Client: The target is a response regulator receiver protein from Geovibrionaceae, possibly just one domain of it, and the binder is a nanobody. Where do they meet?

Target sequence: MAYRILLAEDNEMEQSALKDIFTSEGYQVDSVSNGLFALDKVKDNEYHLIVTDLVMPVSDGIQFLYSLSSLDREIPVIVLTGYDNIENMLSAYQMGAIDVLYKPYDVDKLLDLCRKILENRI

Starting nanobody: QVQLVESGGGLVQPGGSLRLSCAASGFTLDDYIMTWVRQAPGKGPEWIATILISGIKFYDDSTKGRFTISRDNAKNTLYLQMTSLKPEDTALYYCAKHPLGFFPIDPLAFPYRGPGTQVTVSS

Here is the predicted structure of the unmutated complex.
């Protein structure tokens, strides 16, 4: 049984690249472009990990984290954010993100982080 | 069995330095979010610093710039380097392993912690 990842990323090229990377590692991946679609997916599906960008054009990432807490679901979240968003990184941690990576991130480090979280949760 | 054992505390003069250690056994330290907390007599616990699995570090404002959290994965040990110590830093210091992730994360809500090491800053 493969781990299932929800990817919330509004940049189409980055979304497609990450989806390909996770799929090649053996994960089942659903992708959405904003937090509202991410919430709909979580309500209808079971995911083992969420990877999301806090700073999307609609600015739904922090709202998504807040809304996710109200769903009584225990799903770890990795947040990807830019260097100029240090205050957003602290907010993401305080809102329950399990970890944060700066963009541009090392893909191997992202994959290692995913493995550590998934192995310790399941 | 998960264990955390702090050491390195002691009596030190104002302006001095100490390095606290937190030896972990029963788990791989860099697979978890780790936190230092202190508690002075008659006060509630205070969050000091957190290191994420990724290695990103957060500090309380009162100790920022004076205290540094770090880890040595080869020794499975967490550190708190303290400099410019003040009498108000006198407290029992302990490390904690955070549970993996629900939010809001309360840095003071931690089921696994060590017994602590005493730091006393006095002339």
């Amino acid at each position: 049984m493969a781990y299932r990842i929800l990817l919330a990323e509004d940049n189409e090229m980055e979304q497609s690249a990450l989806k390909d990377i996770f799929t090649s590692e053996g994960y089942q991946v659903d992708s959405v472009s904003n937090g509202l679609f991410a919430l709909d997916k979580v309500k209808d599906n079971e995911y083992h990990l969420i990877v999301t960008d806090l700073v999307m054009p609609v600015s739904d990432g922090i709202q998504f984290l807040y809304s996710l807490s109200s769903l009584d679901r225990e799903i770890p979240v990795i947040v990807l954010t830019g260097y100029d968003n240090i205050e957003n990184m602290l907010s993401a941690y305080q809102m329950g993100a399990i970890d944060v990576l700066y963009k541009p991130y090392d893909v191997d480090k992202l994959l290692d982080l995913c493995r550590k979280i998934l192995e310790n949760r399941i | 069995q998960v264990q955390l054992v702090e050491s390195g505390g002691g009596l030190v003069q104002p302006g001095g330095s100490l390095r606290l250690s937190c030896a972990a056994s029963g788990f791989t330290l860099d697979d978890y979010i780790m936190t230092w907390v202190r508690q002075a007599p008659g006060k509630g616990p205070e969050w000091i610093a957190t290191i994420l699995i990724s290695g990103i570090k957060f500090y309380d404002d009162s100790t920022k710039g004076r205290f540094t959290i770090s880890r040595d994965n080869a020794k499975n040990t967490l550190y708190l380097q303290m400099t410019s110590l003040k009498p108000e830093d006198t407290a029992l210091y302990y490390c904690a392993k955070h549970p993996l992730g629900f939010f809001p994360i309360d840095p003071l809500a931690f089921p696994y912690r060590g017994p602590g090491t005493q730091v006393t800053v006095s002339s």

Consultant: The site spans helices, loops and a strand, including target Y93, I98, D99, V100 and K116. Numbering is sequential along each chain and follows no antibody scheme. All structures and outcomes here are computed, so experiments might show something different.

Client: What does the mutation D30W do in CDR1?

Consultant: Binder D30 forms a salt bridge with target K116. Replacing it is predicted to be harmful, so the starting design remains the running best. The variant has no reliable placement on the target, but losing the charge pair is a plausible cause.

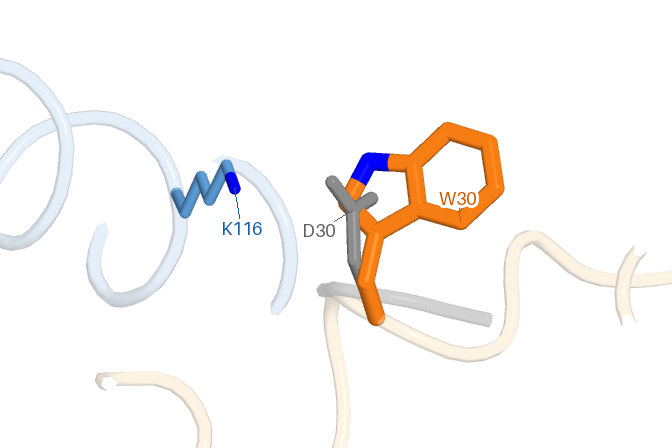
D30W beside target K116, with the old side chain gray, the new one orange and the target blue. Only one of the repeated predictions is pictured each time, with dashes for its possible hydrogen bonds; the text goes by what most predictions agree on, which may be fewer bonds.

Client: How about I53Y together with I105L?

Consultant: In CDR2, I53 rests against target L113 and hydrogen-bonds through its backbone to target D99. In CDR3, I105 lies against target Y93 and G96. The pair is inferior by the score and is dropped. Its binding geometry is uncertain, and neither mutation can be blamed alone.

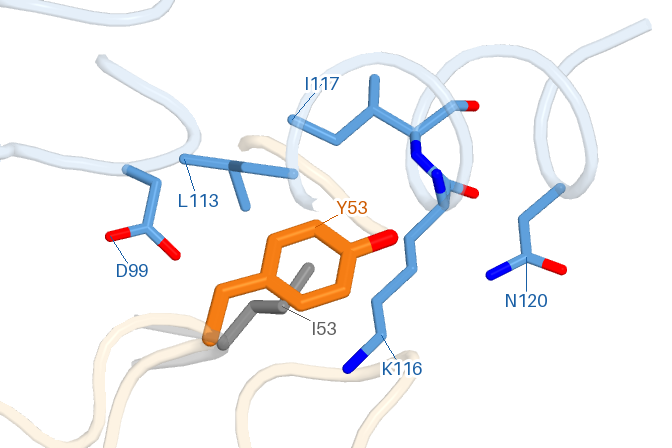
I53Y laid onto the earlier design's pose, with target D99, L113, K116, I117 and N120.

Client: And I105V by itself?

Consultant: This shortens the side chain touching target Y93 and G96. It is predicted to be harmless but brings no gain, so isoleucine stays. The valine makes no lasting target contact, which suggests that the original packing contributes little.

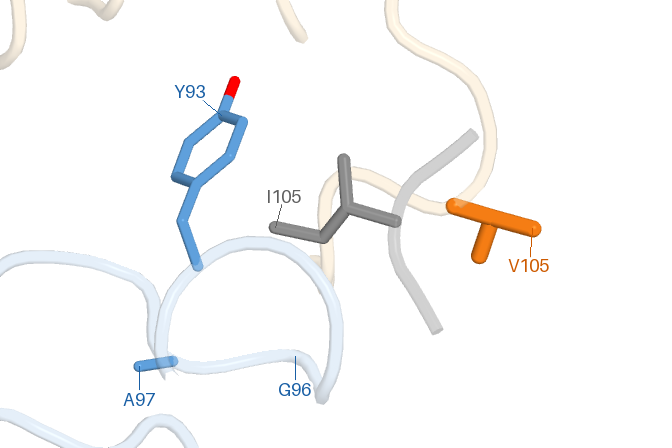
I105V near target Y93, G96 and A97.

Client: What happens with D30Q plus P104S?

Consultant: Binder D30 pairs with target K116, while P104 in CDR3 only grazes target Q94, M95 and G96. The combination is computed to be unfavorable and is set aside. No dependable pose emerges. Both variants that remove the D30 charge fare worse, although here a loop loosened by losing proline could also matter.

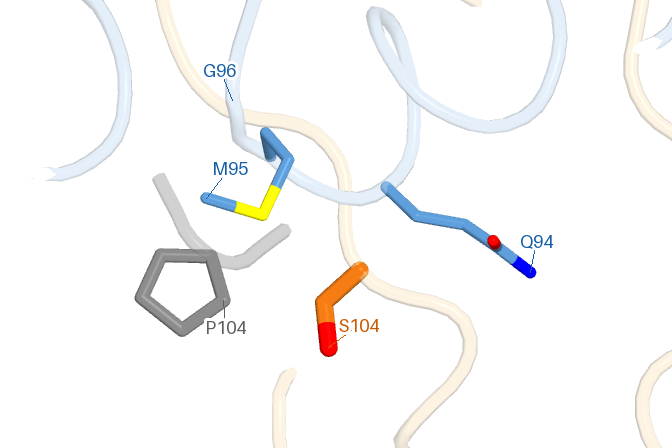
P104S laid onto the earlier design's pose, with target Q94, M95 and G96.

Client: What about I56T in CDR2?

Consultant: I56 sits against target M89, V100 and Y102. The mutation is predicted to be helpful, and this variant becomes the running best. Threonine still touches target V100 and adds a hydrogen bond to its backbone. That bond may outweigh the packing lost here and elsewhere: binder Y32, I33 and T50 lose contact with target N120, I98 and Y93, respectively.

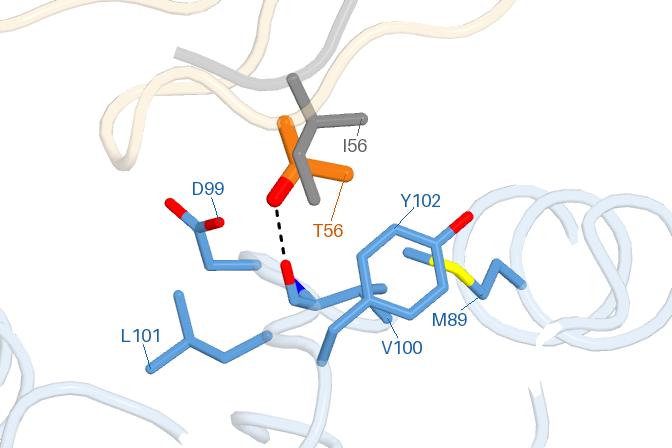
I56T among target M89, D99, V100, L101 and Y102.

Client: With T56 in place, how does I105R fare?

Consultant: In this background, binder I105 has no stable contact with the target. The variant is superior by the score, so R105 is carried forward. Arginine finds no steady partner either, although binder I33 regains its contact with target I98. The local contacts do not explain the gain.

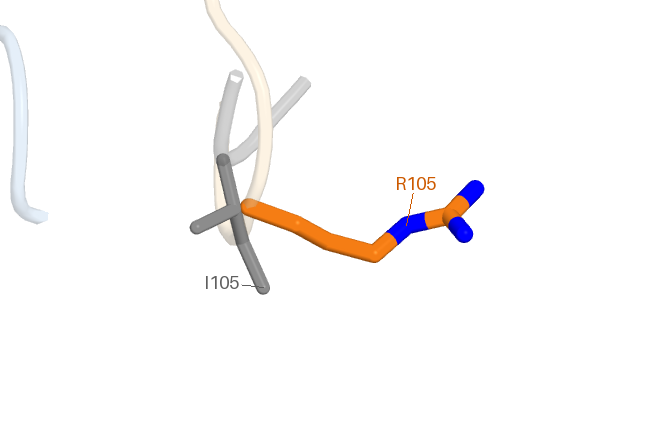
I105R, with no target residue close enough to be drawn.

Client: What does I53W do?

Consultant: Binder I53 still touches target L113 and bonds through its backbone to target D99. Tryptophan is computed to be strongly unfavorable, and I53 stays. The variant cannot be placed with confidence. A large ring may not fit between the target's strand and helix, which would also be consistent with the earlier variant containing I53Y.

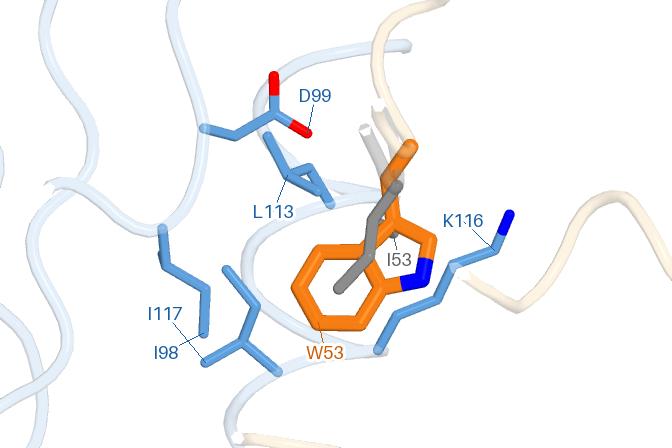
I53W with target I98, D99, L113, K116 and I117.

Client: And next door, S54R?

Consultant: Binder S54 hydrogen-bonds to target D99 through its side chain, and to target D99 and K109 through its backbone. The mutation is predicted to be very harmful and is not kept. There is no trustworthy pose. Arginine could in principle pair with aspartate, but it is probably too long to reproduce serine's close bond.

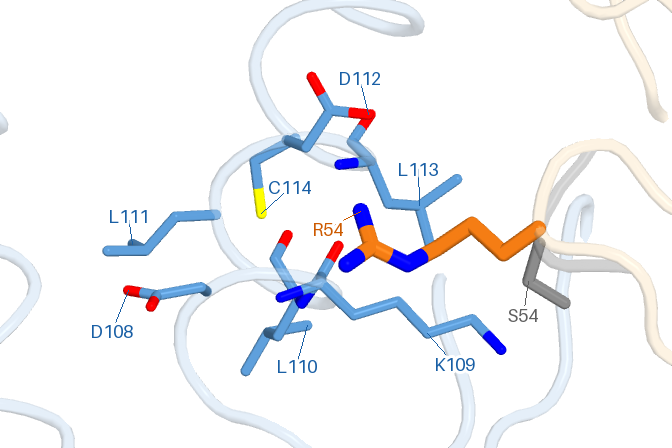
S54R laid onto the earlier design's pose, with target residues D108 through C114.

Client: How does S54H compare with the running best?

Consultant: It replaces the same serine, bonded to target D99 and K109, and is far inferior by the score. The bound arrangement is unresolved. Histidine can form hydrogen bonds, so the trouble may be the size and geometry of its ring.

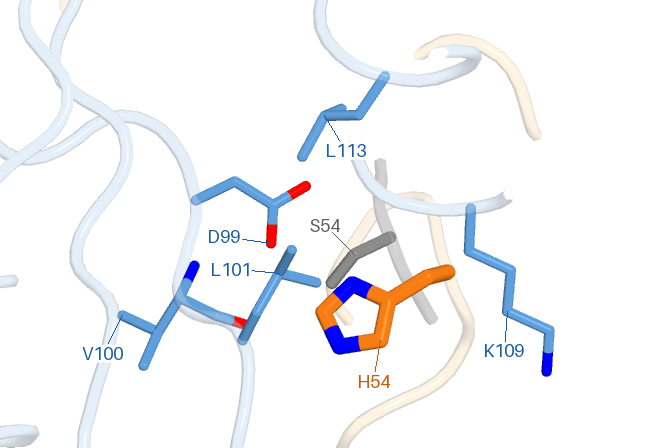
S54H near target D99, V100, L101, K109 and L113.

Client: What about S54E?

Consultant: Here a carboxylate replaces the hydroxyl that bonds to target D99. This is computed to be highly unfavorable, so S54 remains. Again no pose is convincing. Repulsion from target D99 might contribute, but basic, aromatic and acidic replacements all fare badly, pointing to a shared need for a small hydrogen-bonding side chain.

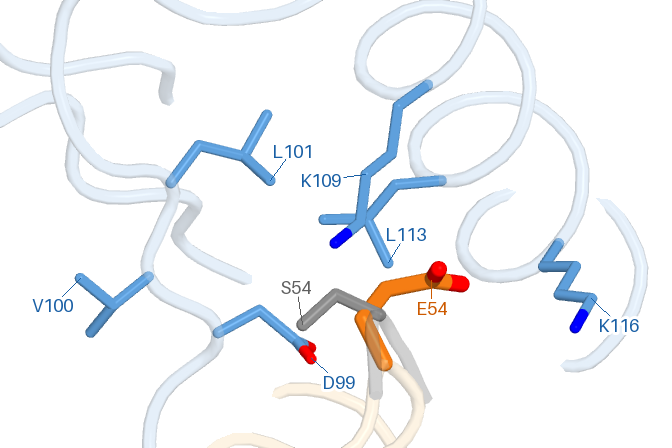
S54E near target D99, V100, L101, K109, L113 and K116.

Client: What is the effect of L52I?

Consultant: L52 in CDR2 nestles against target Y93, D99 and V100. Its isomer is predicted to be severely harmful, and leucine is retained. No reliable contacts can be assigned. Isoleucine branches closer to the backbone, which may spoil the fit or shift the neighboring CDR2 hydrogen bonds despite its similar hydrophobicity.

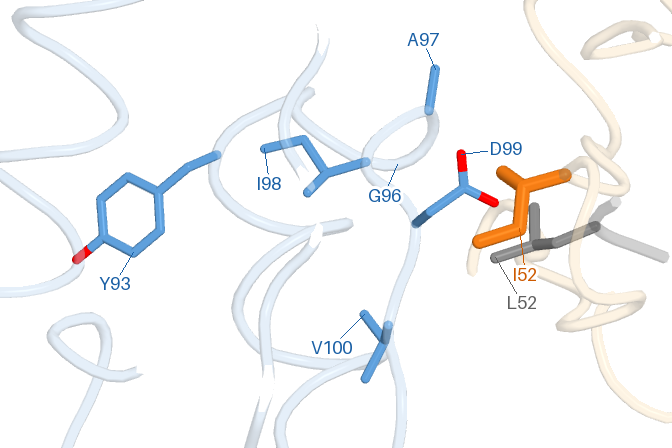
L52I with target Y93 and G96 through V100.

Client: And T56G?

Consultant: Binder T56 hydrogen-bonds to the backbone of target V100. The glycine variant is greatly inferior by the score, so threonine stays. Its position on the target is uncertain. Glycine removes the hydroxyl and makes the backbone more flexible, and either could unsettle CDR2.

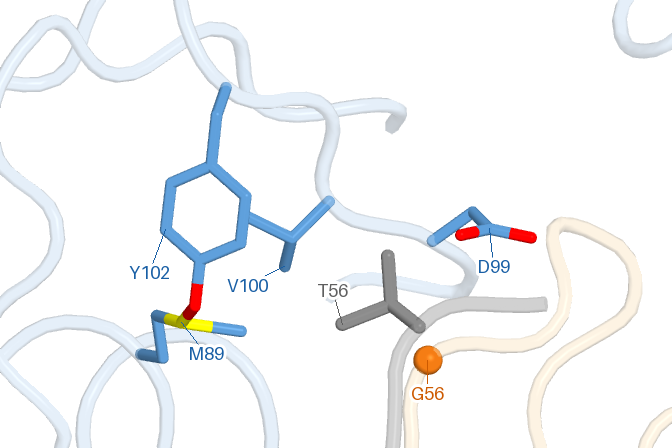
T56G near target M89, D99, V100 and Y102.

Client: What happens with H98E in CDR3?

Consultant: Binder H98 only brushes target Y93. The mutation is computed to be favorable and joins the running best. Glutamate forms a salt bridge with target R121, while binder I33 and L100 lose their packing against target I98 and N120, respectively. Turning a marginal contact into a charge pair probably more than compensates.

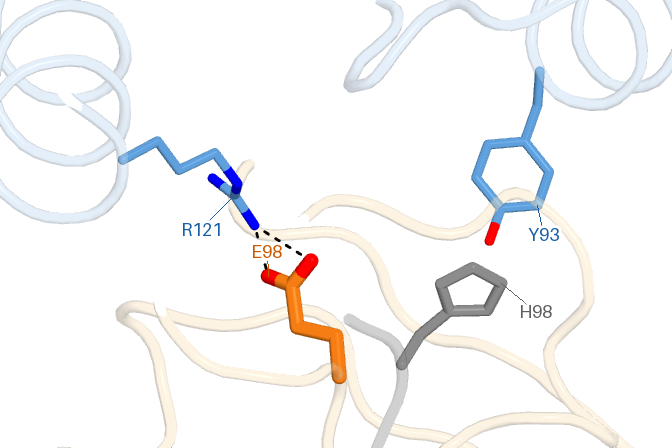
H98E with target Y93 and R121.

Client: How do I33V and T50S do together?

Consultant: At this stage, I33 in CDR1 and T50 in CDR2 both lean on target Y93. The pair is predicted to be helpful, and both are carried forward. V33 touches target Y93 and I98, while S50 both touches target Y93 and hydrogen-bonds to it. Binder E98 trades its salt bridge for another hydrogen bond to that tyrosine. Binder D31 also gains contact with target N120, and binder I53 with target I117. Smaller side chains may let the surfaces settle closer, though this variant cannot divide the credit.

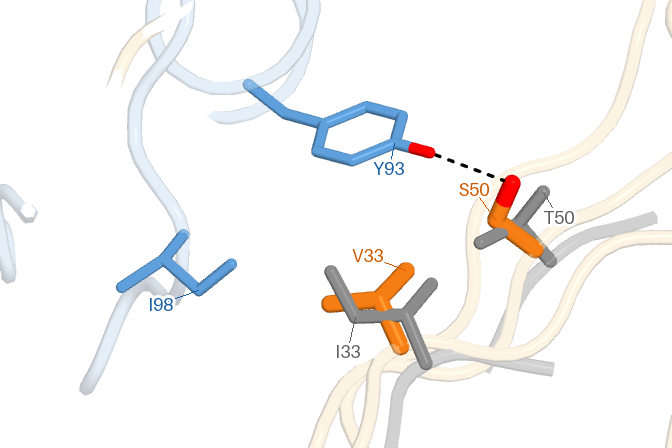
I33V and T50S beside target Y93 and I98.

Client: What does F103G do?

Consultant: F103 in CDR3 now makes only glancing contact with target Q94, M95 and G96. The variant is inferior by the score, so phenylalanine stays. Glycine still skims target M95 and G96, but neighboring binder F102 loses both its packing and its backbone hydrogen bond with target E74. F103 may therefore support the loop shape that positions its neighbor.

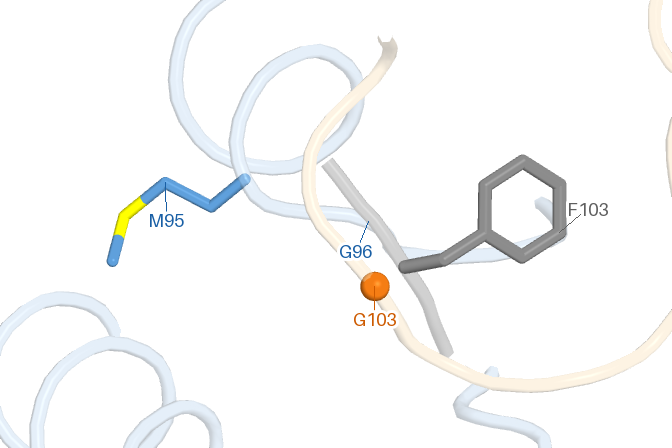
F103G near target M95 and G96.

Client: And S50T, keeping V33?

Consultant: Binder S50 lies against target Y93 and hydrogen-bonds to it. Restoring threonine is computed to be very unfavorable, and serine is kept. T50 has no steady target contact. Binder D31 loses packing against target K116 and N120, binder Y32 loses target N120, and binder R105 approaches the like charge of target R121. New contacts from binder L52 and S54 to target V100 and L101 apparently cannot compensate. This isolates serine as important alongside V33, perhaps because threonine's extra methyl hinders the fit around the tyrosine.

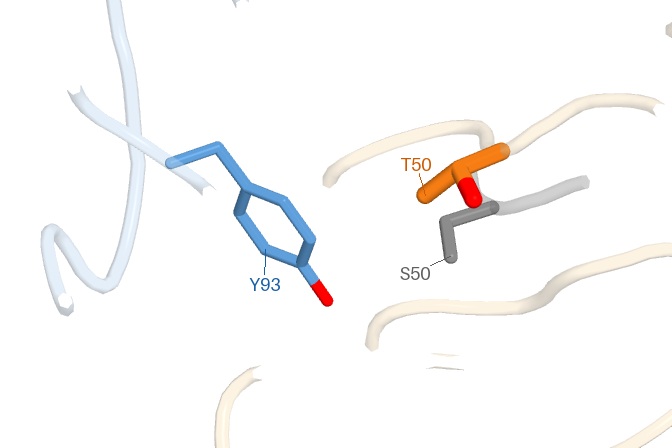
S50T beside target Y93.

Client: Which design is best overall?

Consultant: The one carrying I33V, T50S, I56T, H98E and I105R. It is far superior to the start by the score, and its interface is predicted with confidence.

Final sequence: QVQLVESGGGLVQPGGSLRLSCAASGFTLDDYVMTWVRQAPGKGPEWIASILISGTKFYDDSTKGRFTISRDNAKNTLYLQMTSLKPEDTALYYCAKEPLGFFPRDPLAFPYRGPGTQVTVSS

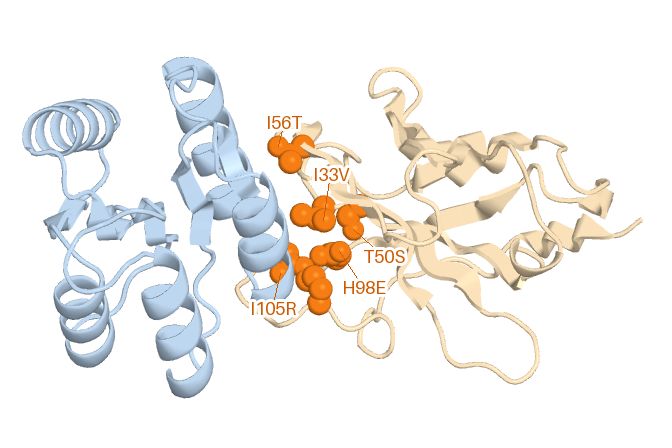
The final complex, with the target pale blue, the binder pale orange and side chains that differ from the start as orange spheres.

Client: So what does this target want from a binder?

Consultant: The predictions favor a closely fitted CDR2 along the target's strand. Small hydroxyl side chains at binder S54 and T56 bond to target D99 and the backbone of target V100, while binder L52 and I53 supply aliphatic packing. Around target Y93, they favor compact binder V33 and S50, a hydrogen-bonding E98 and the aromatic F58, though F58 is never varied.

An acidic binder D30 suits target K116. In CDR3, hydrophobic L100 meets target I98 and I117, and F102 covers a patch including target L65, L68 and V77, apparently supported by binder F103. Neither L100 nor F102 is tested by mutation. Binder R105 ends up hydrogen-bonding to the backbone of target Q94, G96 and A97.

The predictions argue against bulky residues at binder positions 53 and 54, branching near the backbone at 52 or, alongside V33, at 50, glycine at 56 or 103, and removing the charge at 30.